Engineer: The target is the YjcQ protein from Bacillota: MSDVKLTKDADALICALYKEYLQKRKDGKPKGEAKDLGGAEHIQQTIVPKWQLGDVEETLWELGRAGLLVCHPGDNTVYFAILADEGIIYMENRFRNGLSDVLGYIEKIKSILLW

The starting nanobody, numbered sequentially, is: QVQLVESGGGLVQAGDSLRLSCAASGRTPDSYLMGWFRQALGKEREFVAVISSSSSRPYYTDSVKGRFTISRDNAKNTVYLQMNSLKPEDTAVYYCAREGDAQGRDFQKPEGYGYWGQGTQVTVSS

The predicted pose of the binder on its target:
Amino acid sequence: MSDVKLTKDADALICALYKEYLQKRKDGKPKGEAKDLGGAEHIQQTIVPKWQLGDVEETLWELGRAGLLVCHPGDNTVYFAILADEGIIYMENRFRNGLSDVLGYIEKIKSILLW
Amino acid sequence: QVQLVESGGGLVQAGDSLRLSCAASGRTPDSYLMGWFRQALGKEREFVAVISSSSSRPYYTDSVKGRFTISRDNAKNTVYLQMNSLKPEDTAVYYCAREGDAQGRDFQKPEGYGYWGQGTQVTVSS
Repeated sequence: MSDVKLTKDADALICALYKEYLQKRKDGKPKGEAKDLGGAEHIQQTIVPKWQLGDVEETLWELGRAGLLVCHPGDNTVYFAILADEGIIYMENRFRNGLSDVLGYIEKIKSILLW
Repeated sequence: QVQLVESGGGLVQAGDSLRLSCAASGRTPDSYLMGWFRQALGKEREFVAVISSSSSRPYYTDSVKGRFTISRDNAKNTVYLQMNSLKPEDTAVYYCAREGDAQGRDFQKPEGYGYWGQGTQVTVSS
């Protein structure tokens, strides 16, 4: 199935990011635009505002090393984070009913995201 | 396979504006970064600007911030560089680039890009 191993923070973050991708797709955005998750500061402010920015950066780099994101360094941070095709495949296999499944899982792990 | 063609260069006076275009032949996925570099006579090719598929967060080298604007029309497979308040030090050959197939490189470095246009000359006289 999957050989991807993630910390609890990375697992929670990629699920939240995948939810954002799916929402953009549901709203009609082209796939290439929906994959664009912004940079670490944007993600911290909009997805995990209670995390320290450095923890967001470390977690994004972990997800990049795992092949689930494409992370571009710039301005001493992760300046662009793009959802990788292998990340989408991994999440599709995990959440077979799409948005409803990922929302259900996020509810179980929301204490990690501090929502 | 991917060919990039720049246009819009020319000779202008200091303070003028120019708009460069970069048309990609063939289909390039929207998720790849697109950028502009420039090379003045006798100098190394240097980073100017980059844009992602969403266009919400471009990045510029300091010397062009506030004067240059990069934009992207994914439907036309085209990237633009609007250059306002041009200065003689902006004189260079301007190159469009698309990041290489192995993504995730430093976007400010030429080594992160795998496809380059032939360049278009911009000359700004005082």

Analyst: Every structure and outcome here is predicted, and none comes from measurement.

Engineer: Would a design with arginine in place of the binder's Gln103 beat the starting one?

Analyst: Yes, it is predicted to bind better and becomes the working design. Either CDR3 side chain rests against the target's Val70, but the backbone of binder Arg105 gains a hydrogen bond to target His72, so the benefit may be indirect.

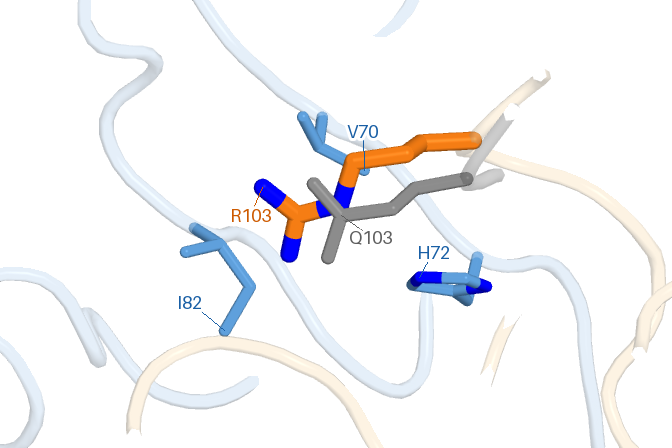
Arginine (orange) in place of Gln103 (gray), with target Val70, His72 and Ile82 (blue). In every panel, a dashed line is a polar contact in that particular model; the discussion ignores those that don't recur across predictions.

Engineer: Will tyrosine in place of Phe107 let the binder engage more strongly?

Analyst: No, far less strongly in the prediction. This CDR3 phenylalanine nestles among the target's Pro73, Gly74, Tyr79 and Phe80, whereas the variant cannot be placed reliably. The site may not accommodate an added hydroxyl, and Phe107 stays.

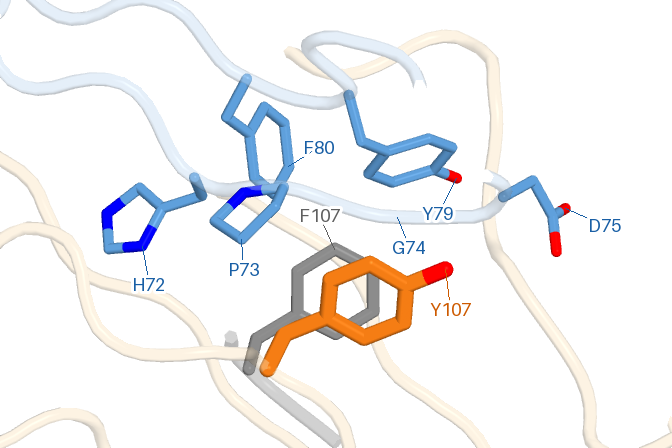
Tyrosine in place of Phe107, with target Pro73, Gly74, Tyr79 and Phe80.

Engineer: Characterise the effect of leucine in place of Ser52, glycine in place of Arg105 and phenylalanine in place of Asp106.

Analyst: Favourable: predicted binding improves, and all three carry forward. In CDR2, Leu52 trades serine's hydrogen bond to target Asp36 for packing against Asp36 and Ile82, still touching Phe80. Asp36 also switches its bond from binder Ser54 to Ser53. In CDR3, Gly105 keeps the backbone bond to target His72, and Phe106 leans on target Pro73, which aspartate only grazed. Added hydrophobic contact may help, though no single edit can be credited.

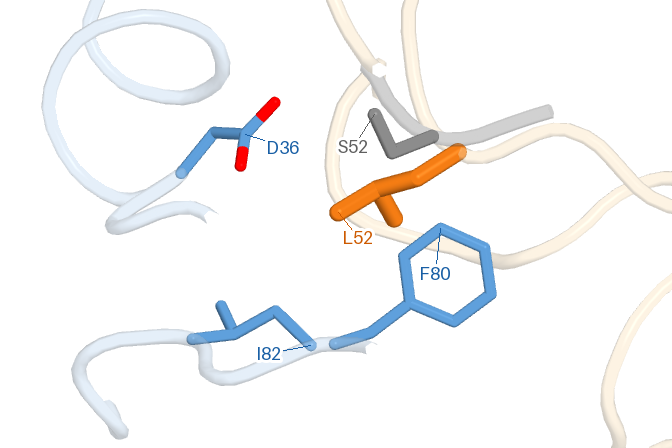
Leucine in place of Ser52, with target Asp36, Phe80 and Ile82.

Engineer: Does a design with asparagine in place of Ser31, asparagine in place of Tyr59 and isoleucine in place of Gly104 bind more tightly?

Analyst: No, less tightly as modelled, so it is dropped. Asn31 in CDR1 meets target Gly32 and Ile82 more fully, and Asn59 in CDR2 swaps packing on target Asp75 for a hydrogen bond. However, Ile104 loses glycine's faint contact with the target's Val70 to His72 strand, and His72 loses packing from binder Glu99 and its bond to Gly105. Disturbing CDR3 may outweigh the gains.

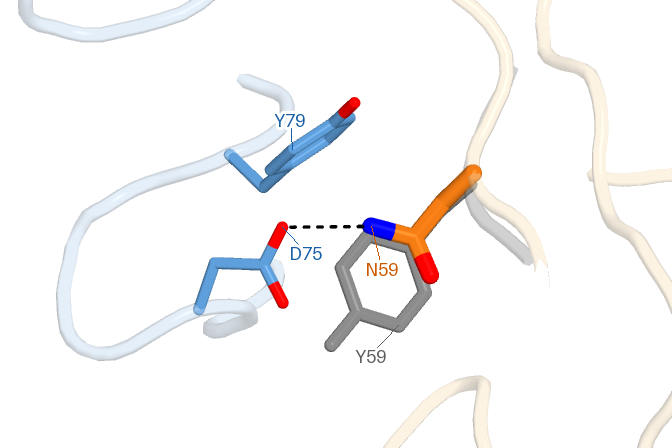
Asparagine in place of Tyr59, with target Asp75 and Tyr79.

Engineer: Say we put leucine in place of Gly112. Gain, loss, or no real change?

Analyst: No real change is predicted, so the working design stands. Unlike glycine, this CDR3 leucine reaches target His72, and binder Gly105 gains a backbone hydrogen bond with target Cys71. The contacts don't explain why nothing improves.

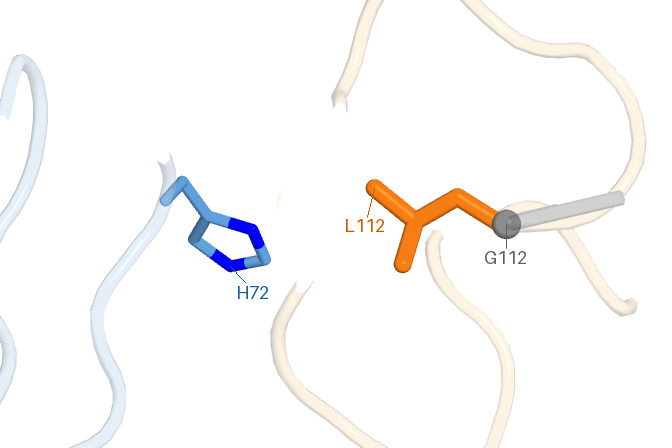
Leucine in place of Gly112, with target His72.

Engineer: If built, would a design with asparagine in place of Gly105 beat the working design?

Analyst: Probably not; it is predicted to fall far short, and glycine stays. Gly105 bonds to target His72 through its backbone, while the variant has no dependable docking arrangement. Arginine made that same bond earlier, so size alone is an unlikely explanation.

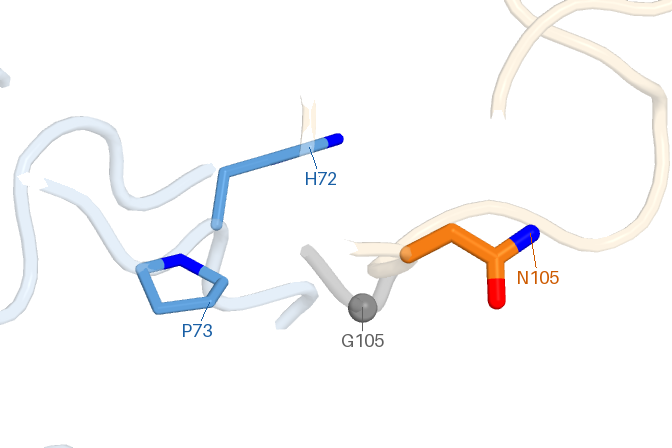
Asparagine in place of Gly105, with target His72 and Pro73.

Engineer: Will isoleucine in place of Ser31 and glycine in place of Ser56 strengthen binding?

Analyst: Yes, stronger binding is predicted, and both are kept. Ile31 sits against target Gly32, Asp36 and Ile82, where serine made only glancing contacts; Gly56 gives up a light touch on target Asp36 and Phe80. Binder Asp30 gains a salt bridge to target Lys35, although it nears the like-charged Asp85. These CDR1 gains may outweigh what CDR2 loses: Leu52's packing on target Asp36 and Ile82, and Ser53's bond to Asp36.

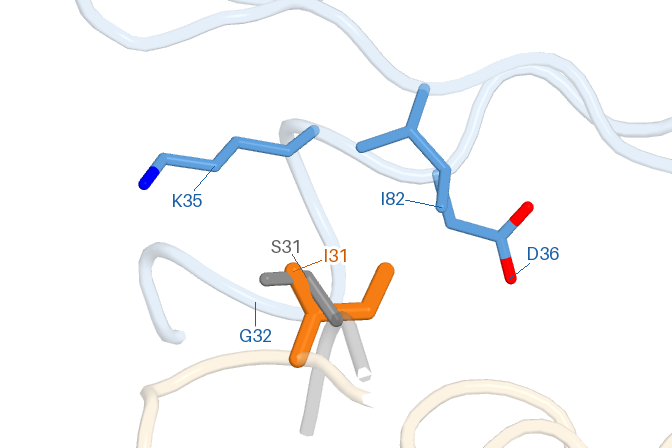
Isoleucine in place of Ser31, with target Gly32, Lys35, Asp36 and Ile82.

Engineer: Characterise the effect of lysine in place of Leu33.

Analyst: Very unfavourable: predicted binding suffers badly, so leucine remains. This CDR1 residue lies against the target's His72 and Phe80 rings, and with lysine no convincing complex emerges. Burying a charge there is probably costly.

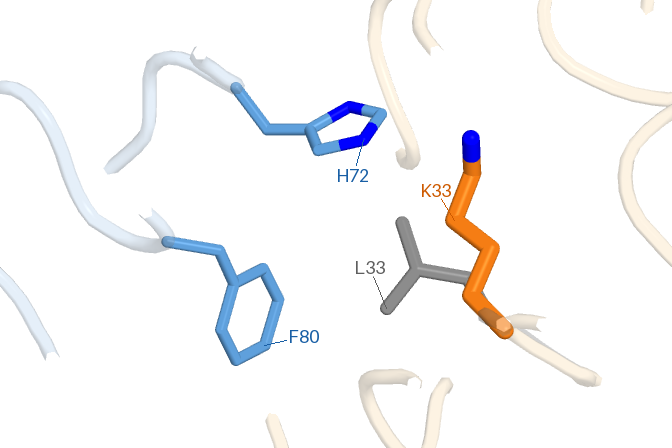
Lysine in place of Leu33, laid onto the earlier design's pose, with target His72 and Phe80.

Engineer: Does leucine in place of Gly112 tighten binding in the current working design?

Analyst: Yes, it is now predicted to, and it carries forward. Leucine again supplies the contact with target His72 that glycine lacks, and this time binder Arg103 gains a salt bridge to target Glu86. The edit's value apparently depends on the background, which now includes Ile31 and Gly56.

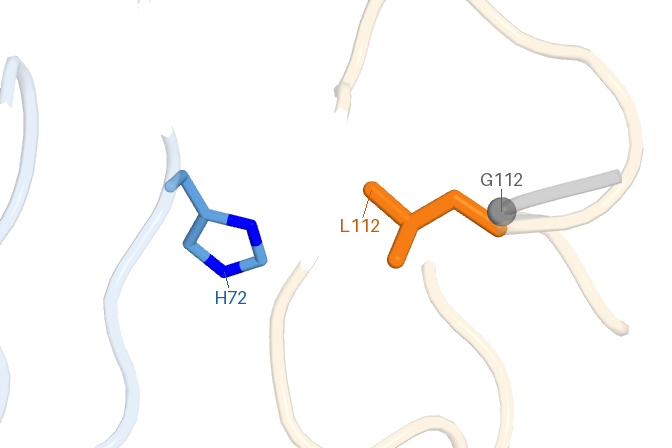
Leucine in place of Gly112, with target His72.

Engineer: Say we put tyrosine in place of Leu52. Gain, loss, or no real change?

Analyst: A large predicted loss, so Leu52 stays. Leucine touches target Phe80, and tyrosine adds Asp36 and Ile82, but binder Asp30 loses target Gly32 and its Lys35 salt bridge. The ring may push CDR1 out of position.

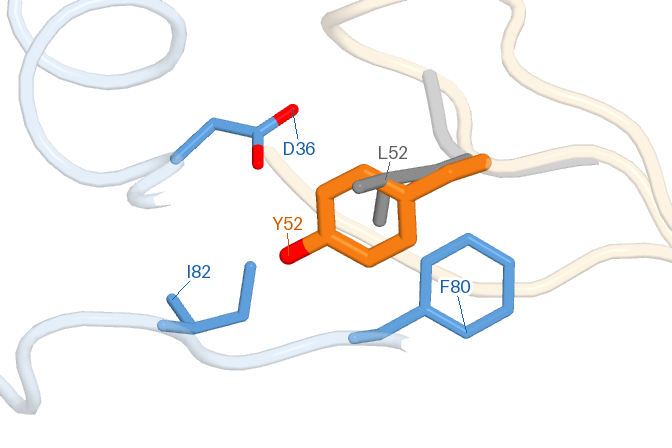
Tyrosine in place of Leu52, with target Asp36, Phe80 and Ile82.

Engineer: Would glutamate in place of Asp30, with arginine in place of Ser54, beat the working design?

Analyst: Probably not; predicted binding falls far short, and neither is kept. Asp30 pairs with target Lys35 and Ser54 hydrogen-bonds to target Asp36, whereas the variant's placement is uncertain. Longer side chains may fit poorly despite suitable charges, though either edit could be responsible.

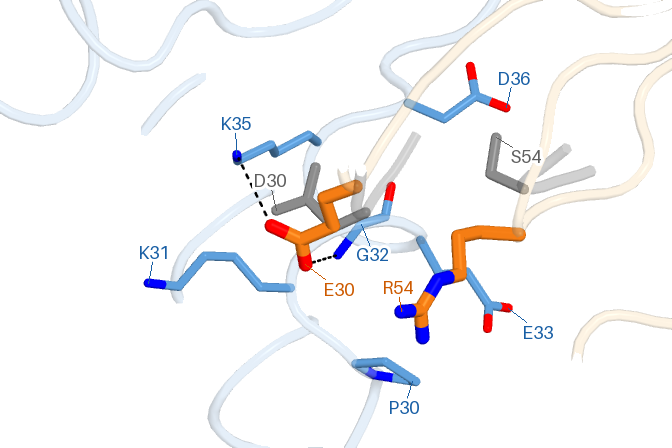
Glutamate in place of Asp30 and arginine in place of Ser54, with target Gly32, Lys35 and Asp36.

Engineer: Will lysine in place of Ser55 let the binder engage more strongly?

Analyst: No, less strongly as computed, so serine stays. Its hydroxyl bonds to target Asp36, while lysine finds no lasting partner, and binder Tyr59 loses a hydrogen bond to target Asp75. A short, well-placed donor seems to matter more here than opposite charge.

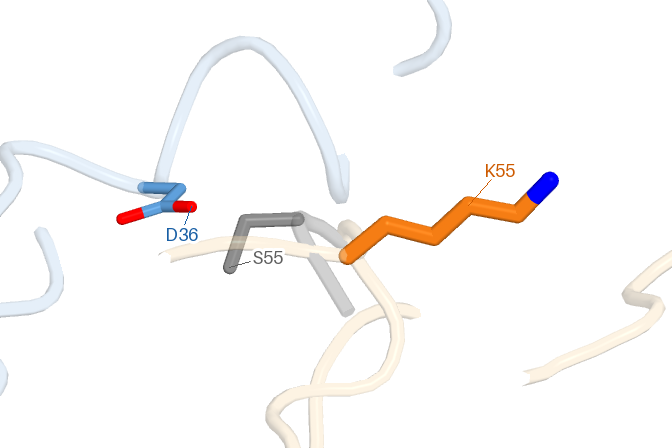
Lysine in place of Ser55, with target Asp36.

Engineer: Characterise the effect of phenylalanine in place of Leu52 and isoleucine in place of Arg57.

Analyst: Strongly unfavourable in the prediction, and both are discarded. Leu52 and Arg57 contact target Phe80, and Arg57 also lies along target Tyr79 and bonds to its backbone. The variant yields no trustworthy pose. Isoleucine's side chain cannot hydrogen-bond and phenylalanine may crowd the site, but their effects cannot be separated.

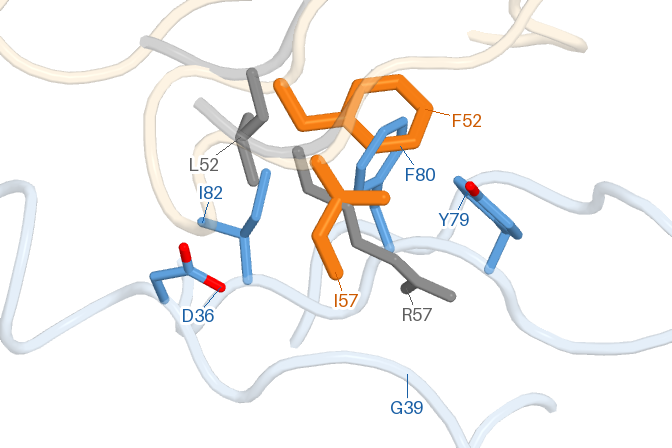
Phenylalanine in place of Leu52 and isoleucine in place of Arg57, laid onto the earlier design's pose, with target Asp36, Tyr79 and Phe80.

Engineer: Does a design with phenylalanine in place of Ile31, tyrosine in place of Arg103 and lysine in place of Gly104 bind more tightly?

Analyst: No, far less tightly as modelled, so none is kept. Phe31 retains only target Gly32, and neither Tyr103 nor Lys104 holds a contact. The salt bridges to target Glu86 and Lys35 vanish, and new contacts, including one between binder Lys65 and target Asp75, apparently cannot compensate.

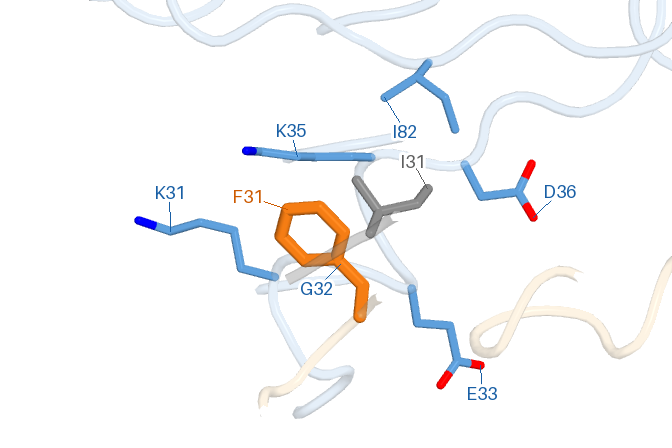
Phenylalanine in place of Ile31, with target Gly32, Lys35, Asp36 and Ile82.

Engineer: Say we put histidine in place of Leu52. Gain, loss, or no real change?

Analyst: A large loss is predicted, and leucine remains. Histidine touches target Ile82 instead of Phe80, and binder Asp30 parts from target Gly32 and Lys35. That echoes tyrosine, suggesting that rings here unsettle CDR1.

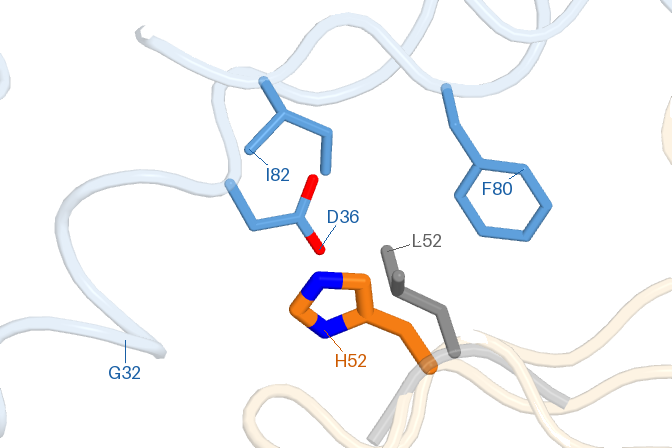
Histidine in place of Leu52, with target Gly32, Asp36, Phe80 and Ile82.

Engineer: Would proline in place of Val50, with aspartate in place of Ser55, beat the working design?

Analyst: Probably not; it is expected to bind far worse and is set aside. In CDR2, Pro50 meets target Phe80 more fully than valine, but Asp55 forfeits the bond to target Asp36, and binder Tyr59 loses its bond to target Asp75. Repulsion from Asp36 or backbone strain from proline could contribute.

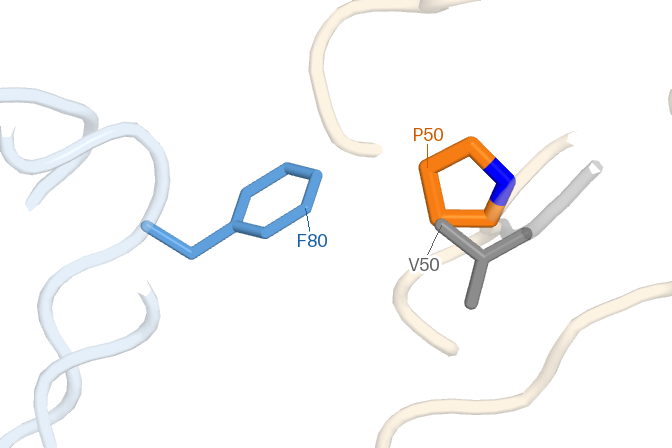
Proline in place of Val50, with target Phe80.

Engineer: Will leucine in place of both Pro58 and Phe106 strengthen binding?

Analyst: No, predicted binding weakens, so the working design stands. Leu58 preserves the backbone bond to target Tyr79, and Leu106 still touches target Pro73. Binder Phe107 exchanges contact with target His72 for Pro73, but the contacts offer no clear explanation.

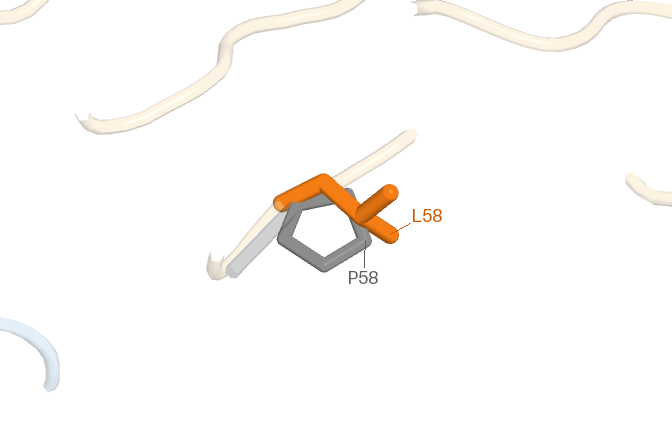
Leucine in place of Pro58, with no target residue close enough to draw.

Engineer: Characterise the effect of arginine in place of Tyr59.

Analyst: Unfavourable: computed binding suffers, and tyrosine stays. Tyr59 bonds to target Asp75 and rests against Asp75 and Tyr79. Arginine leaves Asp75, bonding to Tyr79 and reaching Phe80. Binder Arg57 gains a salt bridge to target Asp36, but Tyr79 loses Arg57's packing and its bond to binder Pro58, which may cost more.

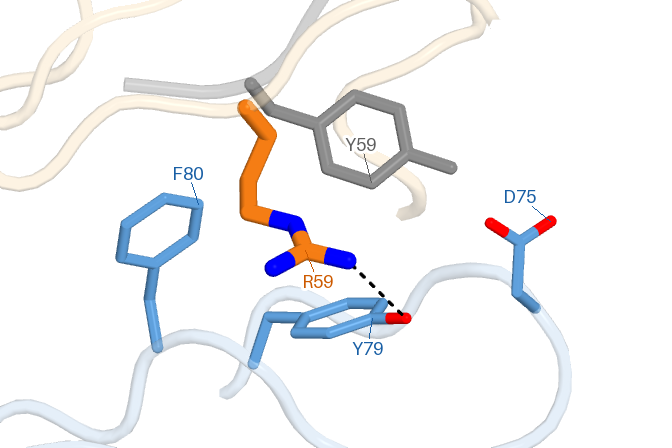
Arginine in place of Tyr59, with target Asp75, Tyr79 and Phe80.

Engineer: Which design is best overall?

Analyst: The working design, carrying Ile31, Leu52, Gly56, Arg103, Gly105, Phe106 and Leu112, is predicted to bind far better than the start, with a confidently modelled interface: QVQLVESGGGLVQAGDSLRLSCAASGRTPDIYLMGWFRQALGKEREFVAVILSSSGRPYYTDSVKGRFTISRDNAKNTVYLQMNSLKPEDTAVYYCAREGDARGGFFQKPELYGYWGQGTQVTVSS

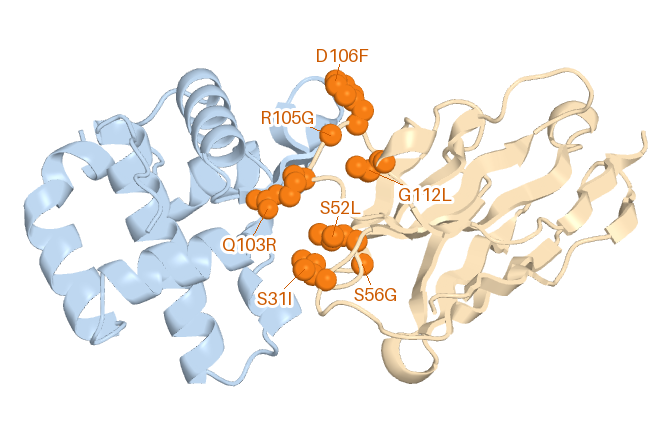
The whole final complex, with the target pale blue, the binder pale orange and side chains that differ from the start as orange spheres.

Engineer: What does this target want from a binder?

Analyst: The predictions favour hydrophobic cover over the target's His72, Pro73, Tyr79, Phe80 and Ile82, supplied by the binder's Ile31, Leu33, Leu52, Phe106, Phe107 and Leu112. Around that patch, they favour salt bridges from binder Asp30 and Arg103 to target Lys35 and Glu86, and small hydroxyls at binder positions 54 and 55 for target Asp36. The binder's Arg57, Pro58 and Tyr59 hold target Tyr79 and Asp75, while its Gly105 backbone bonds to target Cys71 and His72.

On the binder, they disfavour rings at 52, lysine at 33 or 55, arginine at 59, asparagine at 105 and tyrosine at 107. Large residues at 104 are also suspect, though they appear only alongside other edits. An added contact seems worth judging by what it does to the neighbouring loops, especially their salt bridges.